# Editing a nanobody against thiopurine S-methyltransferase

The starting design was a nanobody (VHH) set against the strands and neighbouring loops of thiopurine S-methyltransferase from Verrucomicrobiota.

Target sequence: MQINKERDWESFYQANELSWDYGEASPGLVDFLSSSRNEIPLGRALVPGCGRGHDARALAEAGWNVLGMDIAPSSIPMAKQLATENGLEIDFQLGDFLSEKPTIQFDLIFEHTLFCAINPNKREDYIQATKNWLKPRGQYLAVNYIITEDDGEPPFSTSAEELDIKFRPFFNLVNRWVPRSFENRQDKELMNLWSLN

Starting nanobody: ELQLVESGGGLVQAGGSLTVSCAASGRNFRYYPMGWSRQAPGKERELVAGITTLGRTKYADTVKGRFTISRDNAKNTLYLQMNSLKPEDTAMYYCAAGVGWRGSGGYPYWGQGTQVTVSG

Predicted structure:
């Protein structure tokens, strides 16, 4: 009997088991946004896999017009509530980043450990989705979780080499660097900034 | 975590040259912005040279034109070539690794230092 391999993210919200949620934005994103040399013009930003919206709020505070998107229904009202509590106006939408057809495109996509959450057999779909949601010459900024082994469940293994193989046909790598990370993710994260061809 | 060990310090006459090296152990050396700092007795530590993950360099005004920072990602090694040395260059020289876009997350990793003494 085939067991469903897709993780049911909503069930984790219902059980209040949000081990990936540290209650704050990625330290790497915070550092990037505060840098006078990031050189990304402000505009519209999409945060797919936004969870409770910590990264979306950081982007909004930096002046981005943000849409957060998540596949888990429970995450959306939590993200909206936290944005309201912080005096921020952010749009949050239930949706599947991989399969939903964009009606608008973005200047920036920011993801934090979303690639490693996608089933590896859908990684090409993820690349295509990333292209489809971006304006021409739009940018994709990722905090990628890089591990060499997995147990068949998220987070799945990946490498800088795999990211290069999958992204370089459609994107130019602007820079790759080690970010500041939450303590237990030290040495397991790389940030990547890609520009759509 | 990146671990850093400096070497190549020593005594050199004014006007001379010296190269100090920093061996790094750990993953992802090529994706750390790197730098050299120095501390003379009784003075605060100062950053004298930096190099980004893309190879772009910057220098303190006091060493510009005399010092060259470089990196060899295949050997996980950072270098500082110091020419036209002056007694004022006497200091403990420290290798540092940064995090974040062009070091915007600070420099959390440091070596133990190597002493450079410029006489005469």
């Amino acid at each position: 009997m085939q067991i469903n391999k897709e993780r049911d993210w909503e069930s984790f919200y219902q059980a209040n088991e949000l081990s990936w949620d540290y209650g704050e934005a990625s330290p790497g994103l915070v550092d990037f946004l505060s840098s006078s040399r990031n050189e990304i013009p402000l505009g519209r930003a999409l945060v797919p896999g936004c969870g409770r919206g910590h990264d979306a709020r950081a982007l909004a505070e930096a002046g981005w017009n943000v849409l957060g998107m998540d596949i888990a229904p429970s995450s959306i009202p939590m993200a909206k509530q936290l944005a309201t509590e912080n005096g921020l106006e952010i749009d949050f939408q239930l949706g599947d980043f991989l399969s939903e057809k964009p009606t608008i495109q973005f200047d920036l996509i920011f993801e934090h450990t979303l690639f490693c959450a996608i089933n590896p057999n859908k990684r090409e779909d993820y690349i295509q989705a990333t292209k489809n949601w971006l304006k021409p010459r739009g940018q994709y900024l990722a905090v990628n979780y890089i591990i060499t082994e997995d147990d068949g469940e998220p987070p799945f293994s990946t490498s800088a080499e795999e990211l290069d193989i999958k992204f370089r046909p459609f994107f130019n790598l602007v820079n790759r660097w080690v970010p500041r990370s939450f303590e237990n993710r030290q040495d397991k994260e790389l940030m990547n900034l890609w520009s759509l061809n | 975590e990146l671990q850093l060990v400096e070497s190549g310090g020593g005594l050199v006459q004014a006007g001379g040259s010296l190269t100090v090296s920093c061996a790094a152990s750990g993953r992802n050396f090529r994706y750390y912005p790197m730098g050299w700092s120095r501390q003379a007795p009784g003075k605060e530590r100062e950053l004298v040279a930096g190099i980004t993950t893309l190879g772009r360099t910057k220098y303190a005004d006091t060493v510009k034109g005399r010092f060259t920072i470089s990196r060899d990602n295949a050997k996980n090694t950072l270098y500082l070539q110091m020419n036209s040395l002056k007694p004022e260059d006497t200091a403990m020289y420290y290798c540092a690794a940064g995090v974040g876009w062009r070091g915007s997350g600070g420099y959390p990793y440091w070596g133990q230092g190597t002493q450079v003494t410029v006489s005469g």

The structures here were predicted, and every statement about binding was inferred from them without measurement. Numbering runs sequentially along each chain, rather than by an antibody scheme.

The nanobody's Y31 in CDR1 and G100 in CDR3 made backbone-to-backbone hydrogen bonds with target V178, while its Y32 and V99 packed against the same residue. CDR2 met target N175, and CDR3 stretched from the target's helix at F32 to its loop at Q186. This design was the first reference, and any mutant that outranked the reference replaced it.

## R102Q

In CDR3, R102 only grazed target E39. From the predictions, it would seem that R102Q left affinity for the target far lower. The mutant had no reliable pose. Losing a positive charge near the acidic E39 may have mattered, though so faint a contact hardly explains the drop.

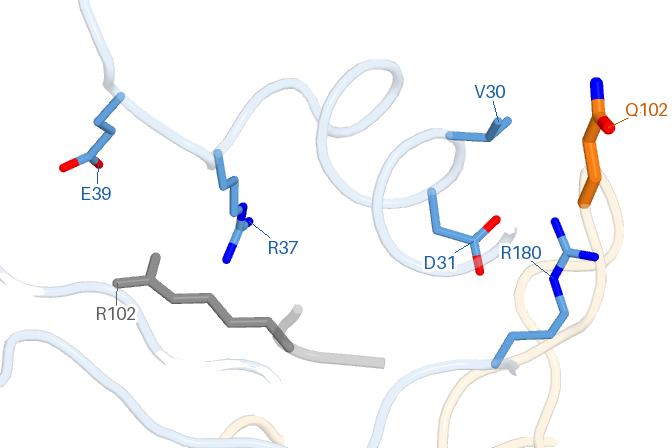
R102Q laid onto the reference pose near target D31, R37 and E39, with the old side chain gray, the new one orange and target residues blue. Throughout, dashed lines are the polar contacts of just the one model drawn; the description keeps to bonds found in a majority of the models.

## S104E

Also in CDR3, S104 brushed target D31, F32 and S35. The S104E mutant was predicted to leave this binder better able to bind the target, and it became the reference. Glutamate packed against D31 and S35 and hydrogen-bonded to S35, probably helped by its longer reach. Binder R102 gained a hydrogen bond to the S35 backbone and binder Y109 to target D187, although binder W101 lost some packing.

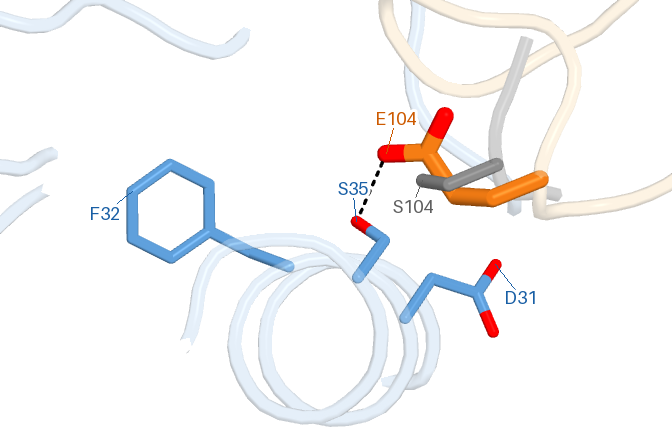
S104E beside target D31, F32 and S35.

## T53Q

T53 in CDR2 hydrogen-bonded to target N175. Predicted binding after T53Q: sharply reduced. Glutamine found no lasting partner, the pose shifted, and binder R102 lost its bond to target S35. Although also polar, glutamine was probably too long to take threonine's place.

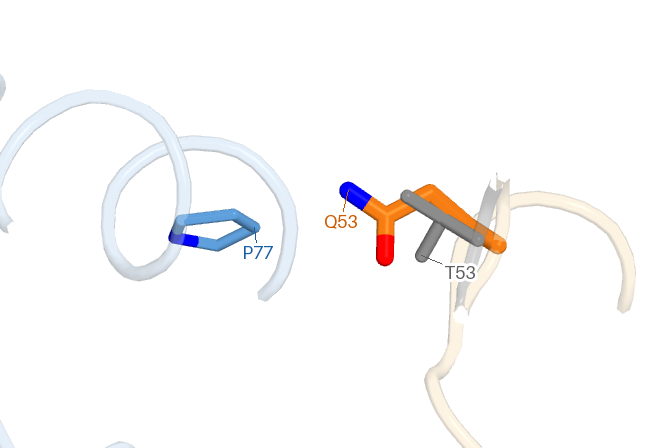
T53Q near target P77, with the reference binder laid onto the new pose.

## T53F

T53F exchanged the same threonine, the partner of target N175, for an aromatic ring. This appeared to leave computed affinity far lower, and no dependable pose emerged. Phenylalanine's side chain cannot supply the hydrogen bond, and both replacements suggest that this spot suits a small polar residue.

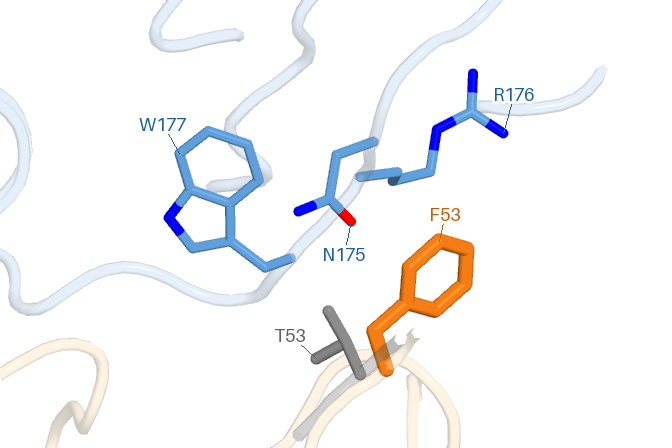
T53F laid onto the reference pose beside target N175, R176 and W177.

## E104R

E104R reversed the charge of the CDR3 residue lying against target D31 and S35. The mutant was predicted to be much less able to bind. It could not be placed with confidence, so the cause is unclear, but a positive charge near the acidic D31 was evidently not enough.

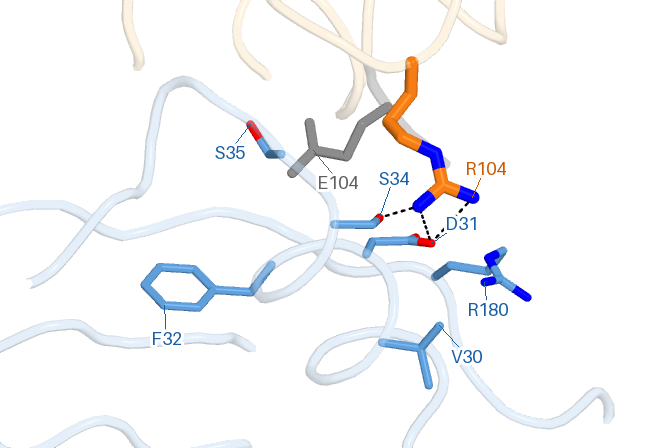
E104R among target D31, F32, S35 and R180.

## Y109H

Y109 in CDR3 hydrogen-bonded to target Q186 and D187. Modelled binding after Y109H: greatly reduced. Histidine held no steady contact, plausibly because it falls short of tyrosine's hydroxyl. The pose moved, bringing binder P33 onto target W177 and binder T53 onto target R176, while binder Y31 came off W177 and binder V99 off target P179.

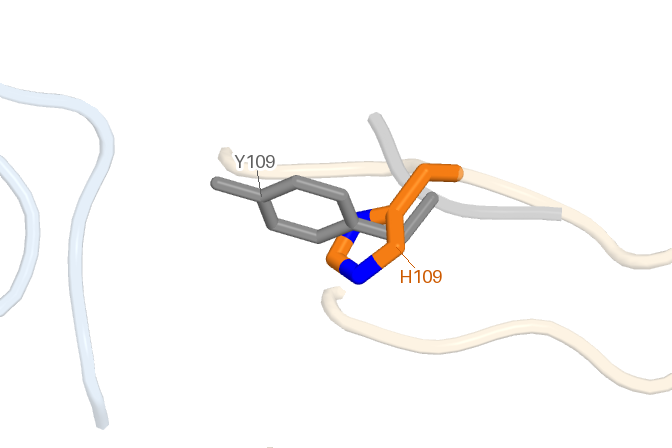
Y109H with the reference binder laid onto the new pose and no target residue near enough to draw.

## Y31Q

Besides its backbone bond, Y31 in CDR1 rested against target R176, W177 and L190. It would seem that Y31Q left predicted affinity far lower. No trustworthy pose was found. A flexible amide probably could not replace the broad packing face of the ring.

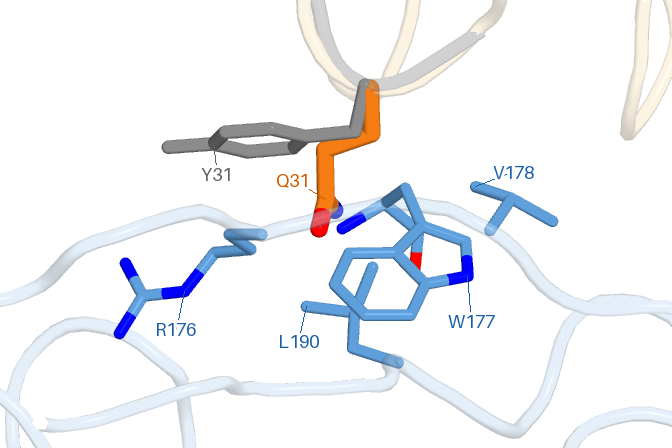
Y31Q laid onto the reference pose beside target R176, W177, V178 and L190.

## E104Y

E104Y put a ring in place of the glutamate that touched target D31 and bonded to S35. This mutant was expected to bind much less well. Tyrosine kept only the packing on S35, and the hydrogen bonds that binder R102 and Y109 had gained with S104E vanished, although binder W101 packed more widely. The bulky ring may have changed how CDR3 sat.

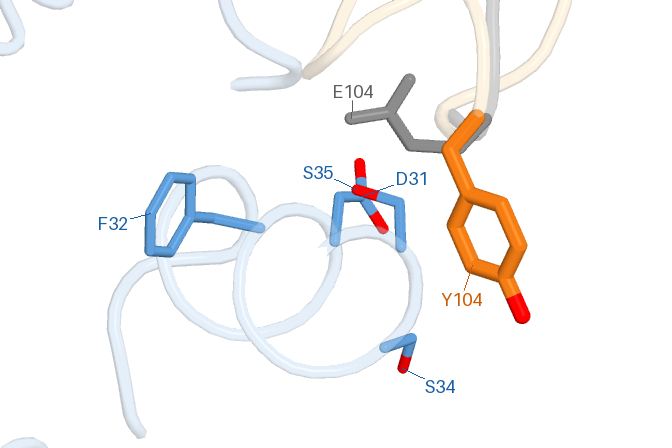
E104Y beside target D31, F32, S34 and S35.

## W101V

In this reference, W101 of CDR3 packed steadily only against target W177. Computed binding after W101V: greatly reduced. Valine still touched W177, so the contacts do not explain the loss.

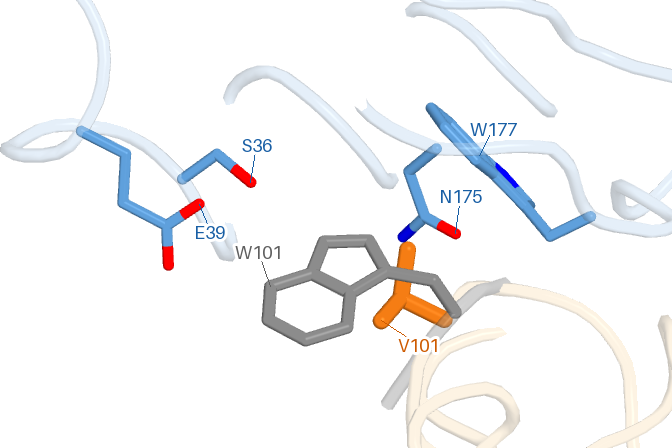
W101V near target S36, E39, N175 and W177.

## L54W

L54 in CDR2 leaned on target N175. L54W seemed to leave modelled affinity much lower. Tryptophan reached nothing beyond N175, and binder R102 lost its bond to the backbone of target S35. The added bulk may have unsettled the fit without offering anything in return.

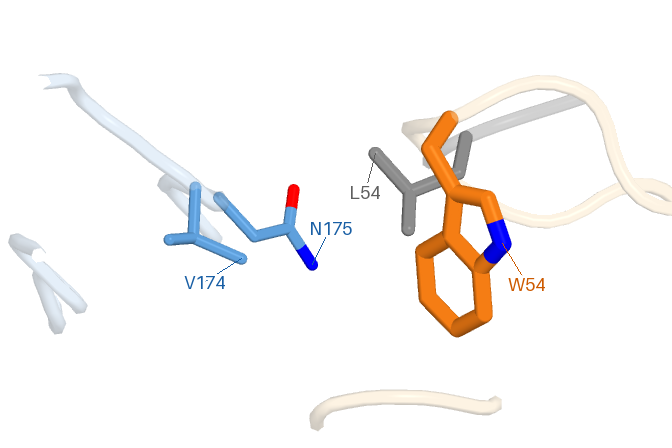
L54W beside target V174 and N175.

## N28W

N28 in CDR1 made only glancing contact with target V178 and L190. The N28W mutant was predicted to be better able to bind, and the edit joined S104E in the reference. Tryptophan spread across target I146, V178, K188, E189 and L190. Its large ring probably covered a partly hydrophobic patch that asparagine had left open.

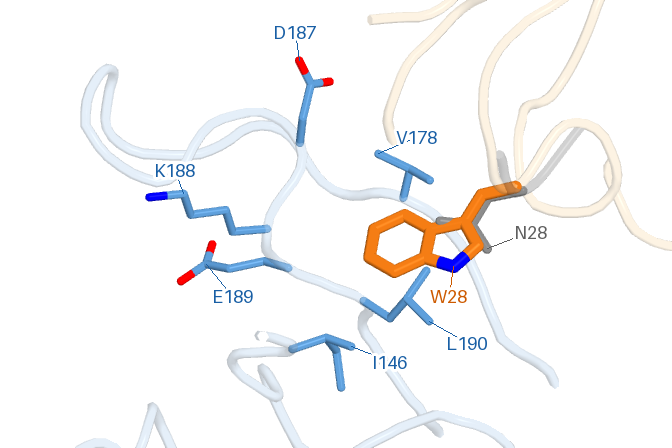
N28W among target I146, V178, K188, E189 and L190.

## Y31I

Y31I offered a branched hydrophobic side chain where tyrosine lay against target R176, W177 and L190. Expected binding after the edit: sharply reduced. There was no reliable pose to inspect, but the result suggests that hydrophobicity alone was insufficient here.

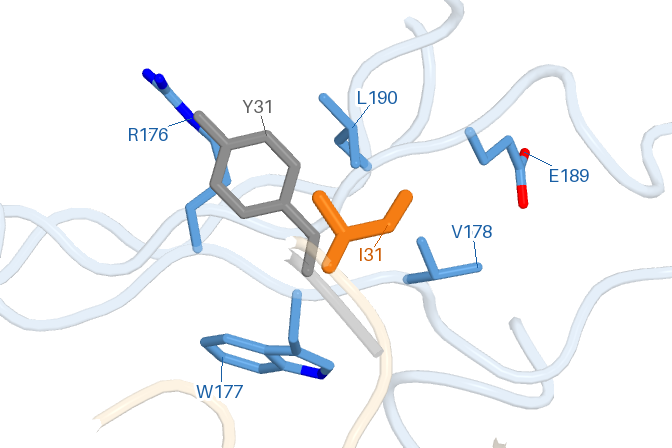
Y31I laid onto the reference pose near target R176, W177, V178 and L190.

## Y31K

Y31K presented a long, positively charged side chain to the same patch. It would seem that this left predicted affinity far lower, again without a convincing pose. Repulsion from target R176 is possible, but the missing tyrosine ring is the simpler explanation, since it covers glutamine and isoleucine too.

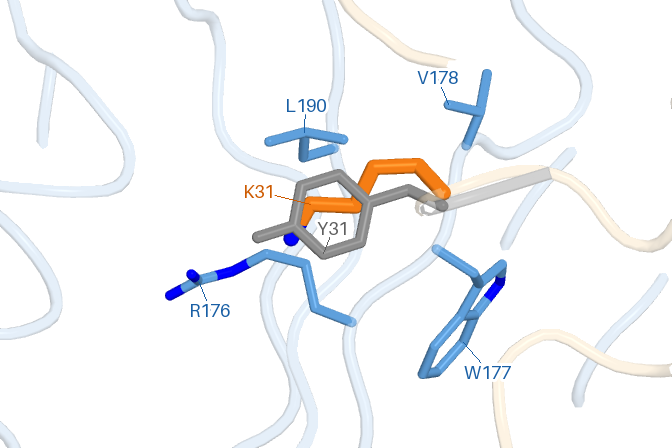
Y31K laid onto the reference pose beside target R176, W177, V178 and L190.

## W28L

W28L shrank the CDR1 side chain covering target I146, V178 and K188 through L190. The mutant was predicted to be less able to bind. Leucine held on to V178 alone, and neighbouring binder R27 lost a hydrogen bond to the backbone of target D187. Like asparagine, leucine was probably too small to span the patch.

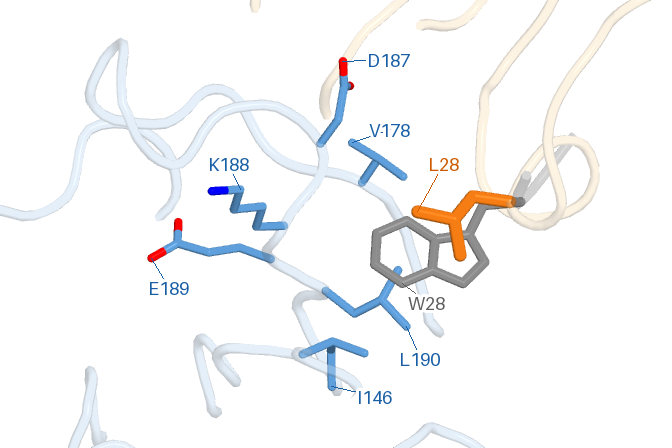
W28L among target I146, V178, D187 and L190.

## P33T

P33 in CDR1 had no lasting contact with the target. Predicted binding after P33T: improved, so the edit was carried forward. Threonine made no steady contact either. Elsewhere, binder W28 gained packing on target D187 and binder W101 on target E39, while binder E104 lost its hydrogen bond to target S35. Replacing a rigid proline may have let the loops settle differently, though the contacts give no direct explanation.

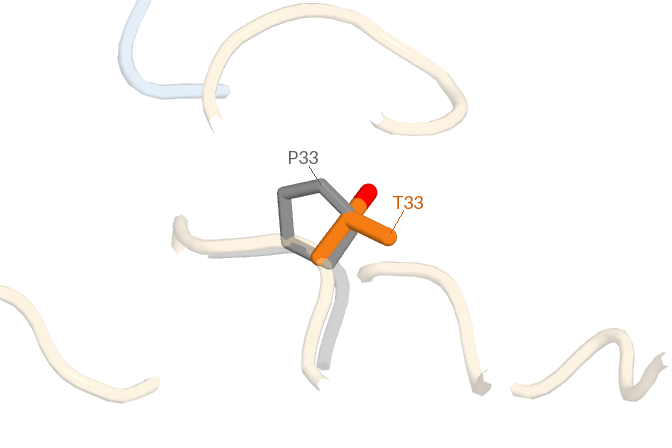
P33T, with no target residue close enough to draw.

## W101A

In the new reference, binder W101 touched target F32, E39, N175, W177 and L193. W101A seemed to leave computed affinity about where it was, and the reference kept its tryptophan. Alanine retained only the W177 contact, suggesting that the wider packing contributed little. Loss of size therefore cannot readily explain the valine result. Valine's branching near the backbone may have suited the loop poorly, but the two mutants also came from different references.

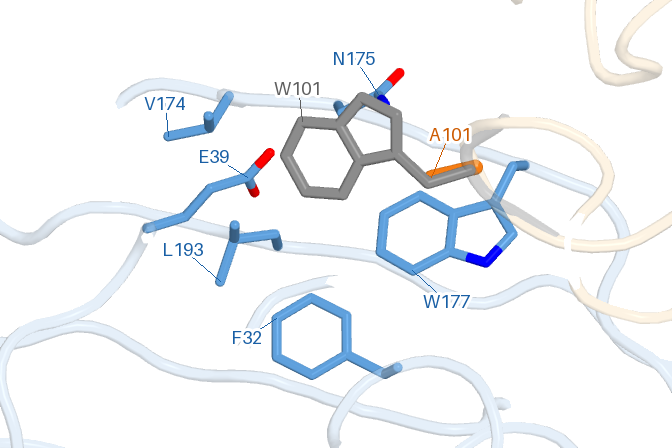
W101A among target F32, E39, N175, W177 and L193.

## S104E/N28W/P33T

The best design of the series carried S104E/N28W/P33T. It ranked far above the start in predicted binding, and its interface was modelled with confidence.

Final nanobody: ELQLVESGGGLVQAGGSLTVSCAASGRWFRYYTMGWSRQAPGKERELVAGITTLGRTKYADTVKGRFTISRDNAKNTLYLQMNSLKPEDTAMYYCAAGVGWRGEGGYPYWGQGTQVTVSG

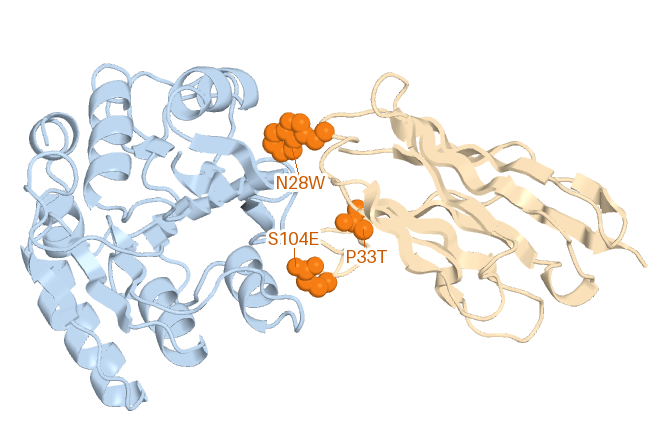
The whole final complex, with the target pale blue, the binder pale orange and side chains that differ from the start as orange spheres.

## What this target wants from a binder

The predictions favor a binder centred on target V178, with backbone hydrogen bonds from binder positions 31 and 100 and aromatic packing close by. In CDR1, that means tyrosine at 31 against target R176, W177 and L190, and tryptophan at 28 across the patch around target I146 and L190. Threonine is preferred to proline at 33, probably for an indirect reason.

Around that centre, they favor the binder's small polar T53 and modestly sized L54 at target N175, and its Y109 reaching target Q186 and D187. They also favor glutamate at 104, against target D31, and arginine at 102, which in the final model formed a salt bridge with target E39 and bonded to the backbone of target R37. Position 101 accepted tryptophan or alanine, so extensive contact need not mean that a side chain is essential.

The predictions argue against glutamine, isoleucine or lysine at 31, smaller side chains at 28, and extra bulk at 53 or 54. In CDR3, they disfavor valine at 101, glutamine at 102, arginine or tyrosine at 104, and histidine at 109.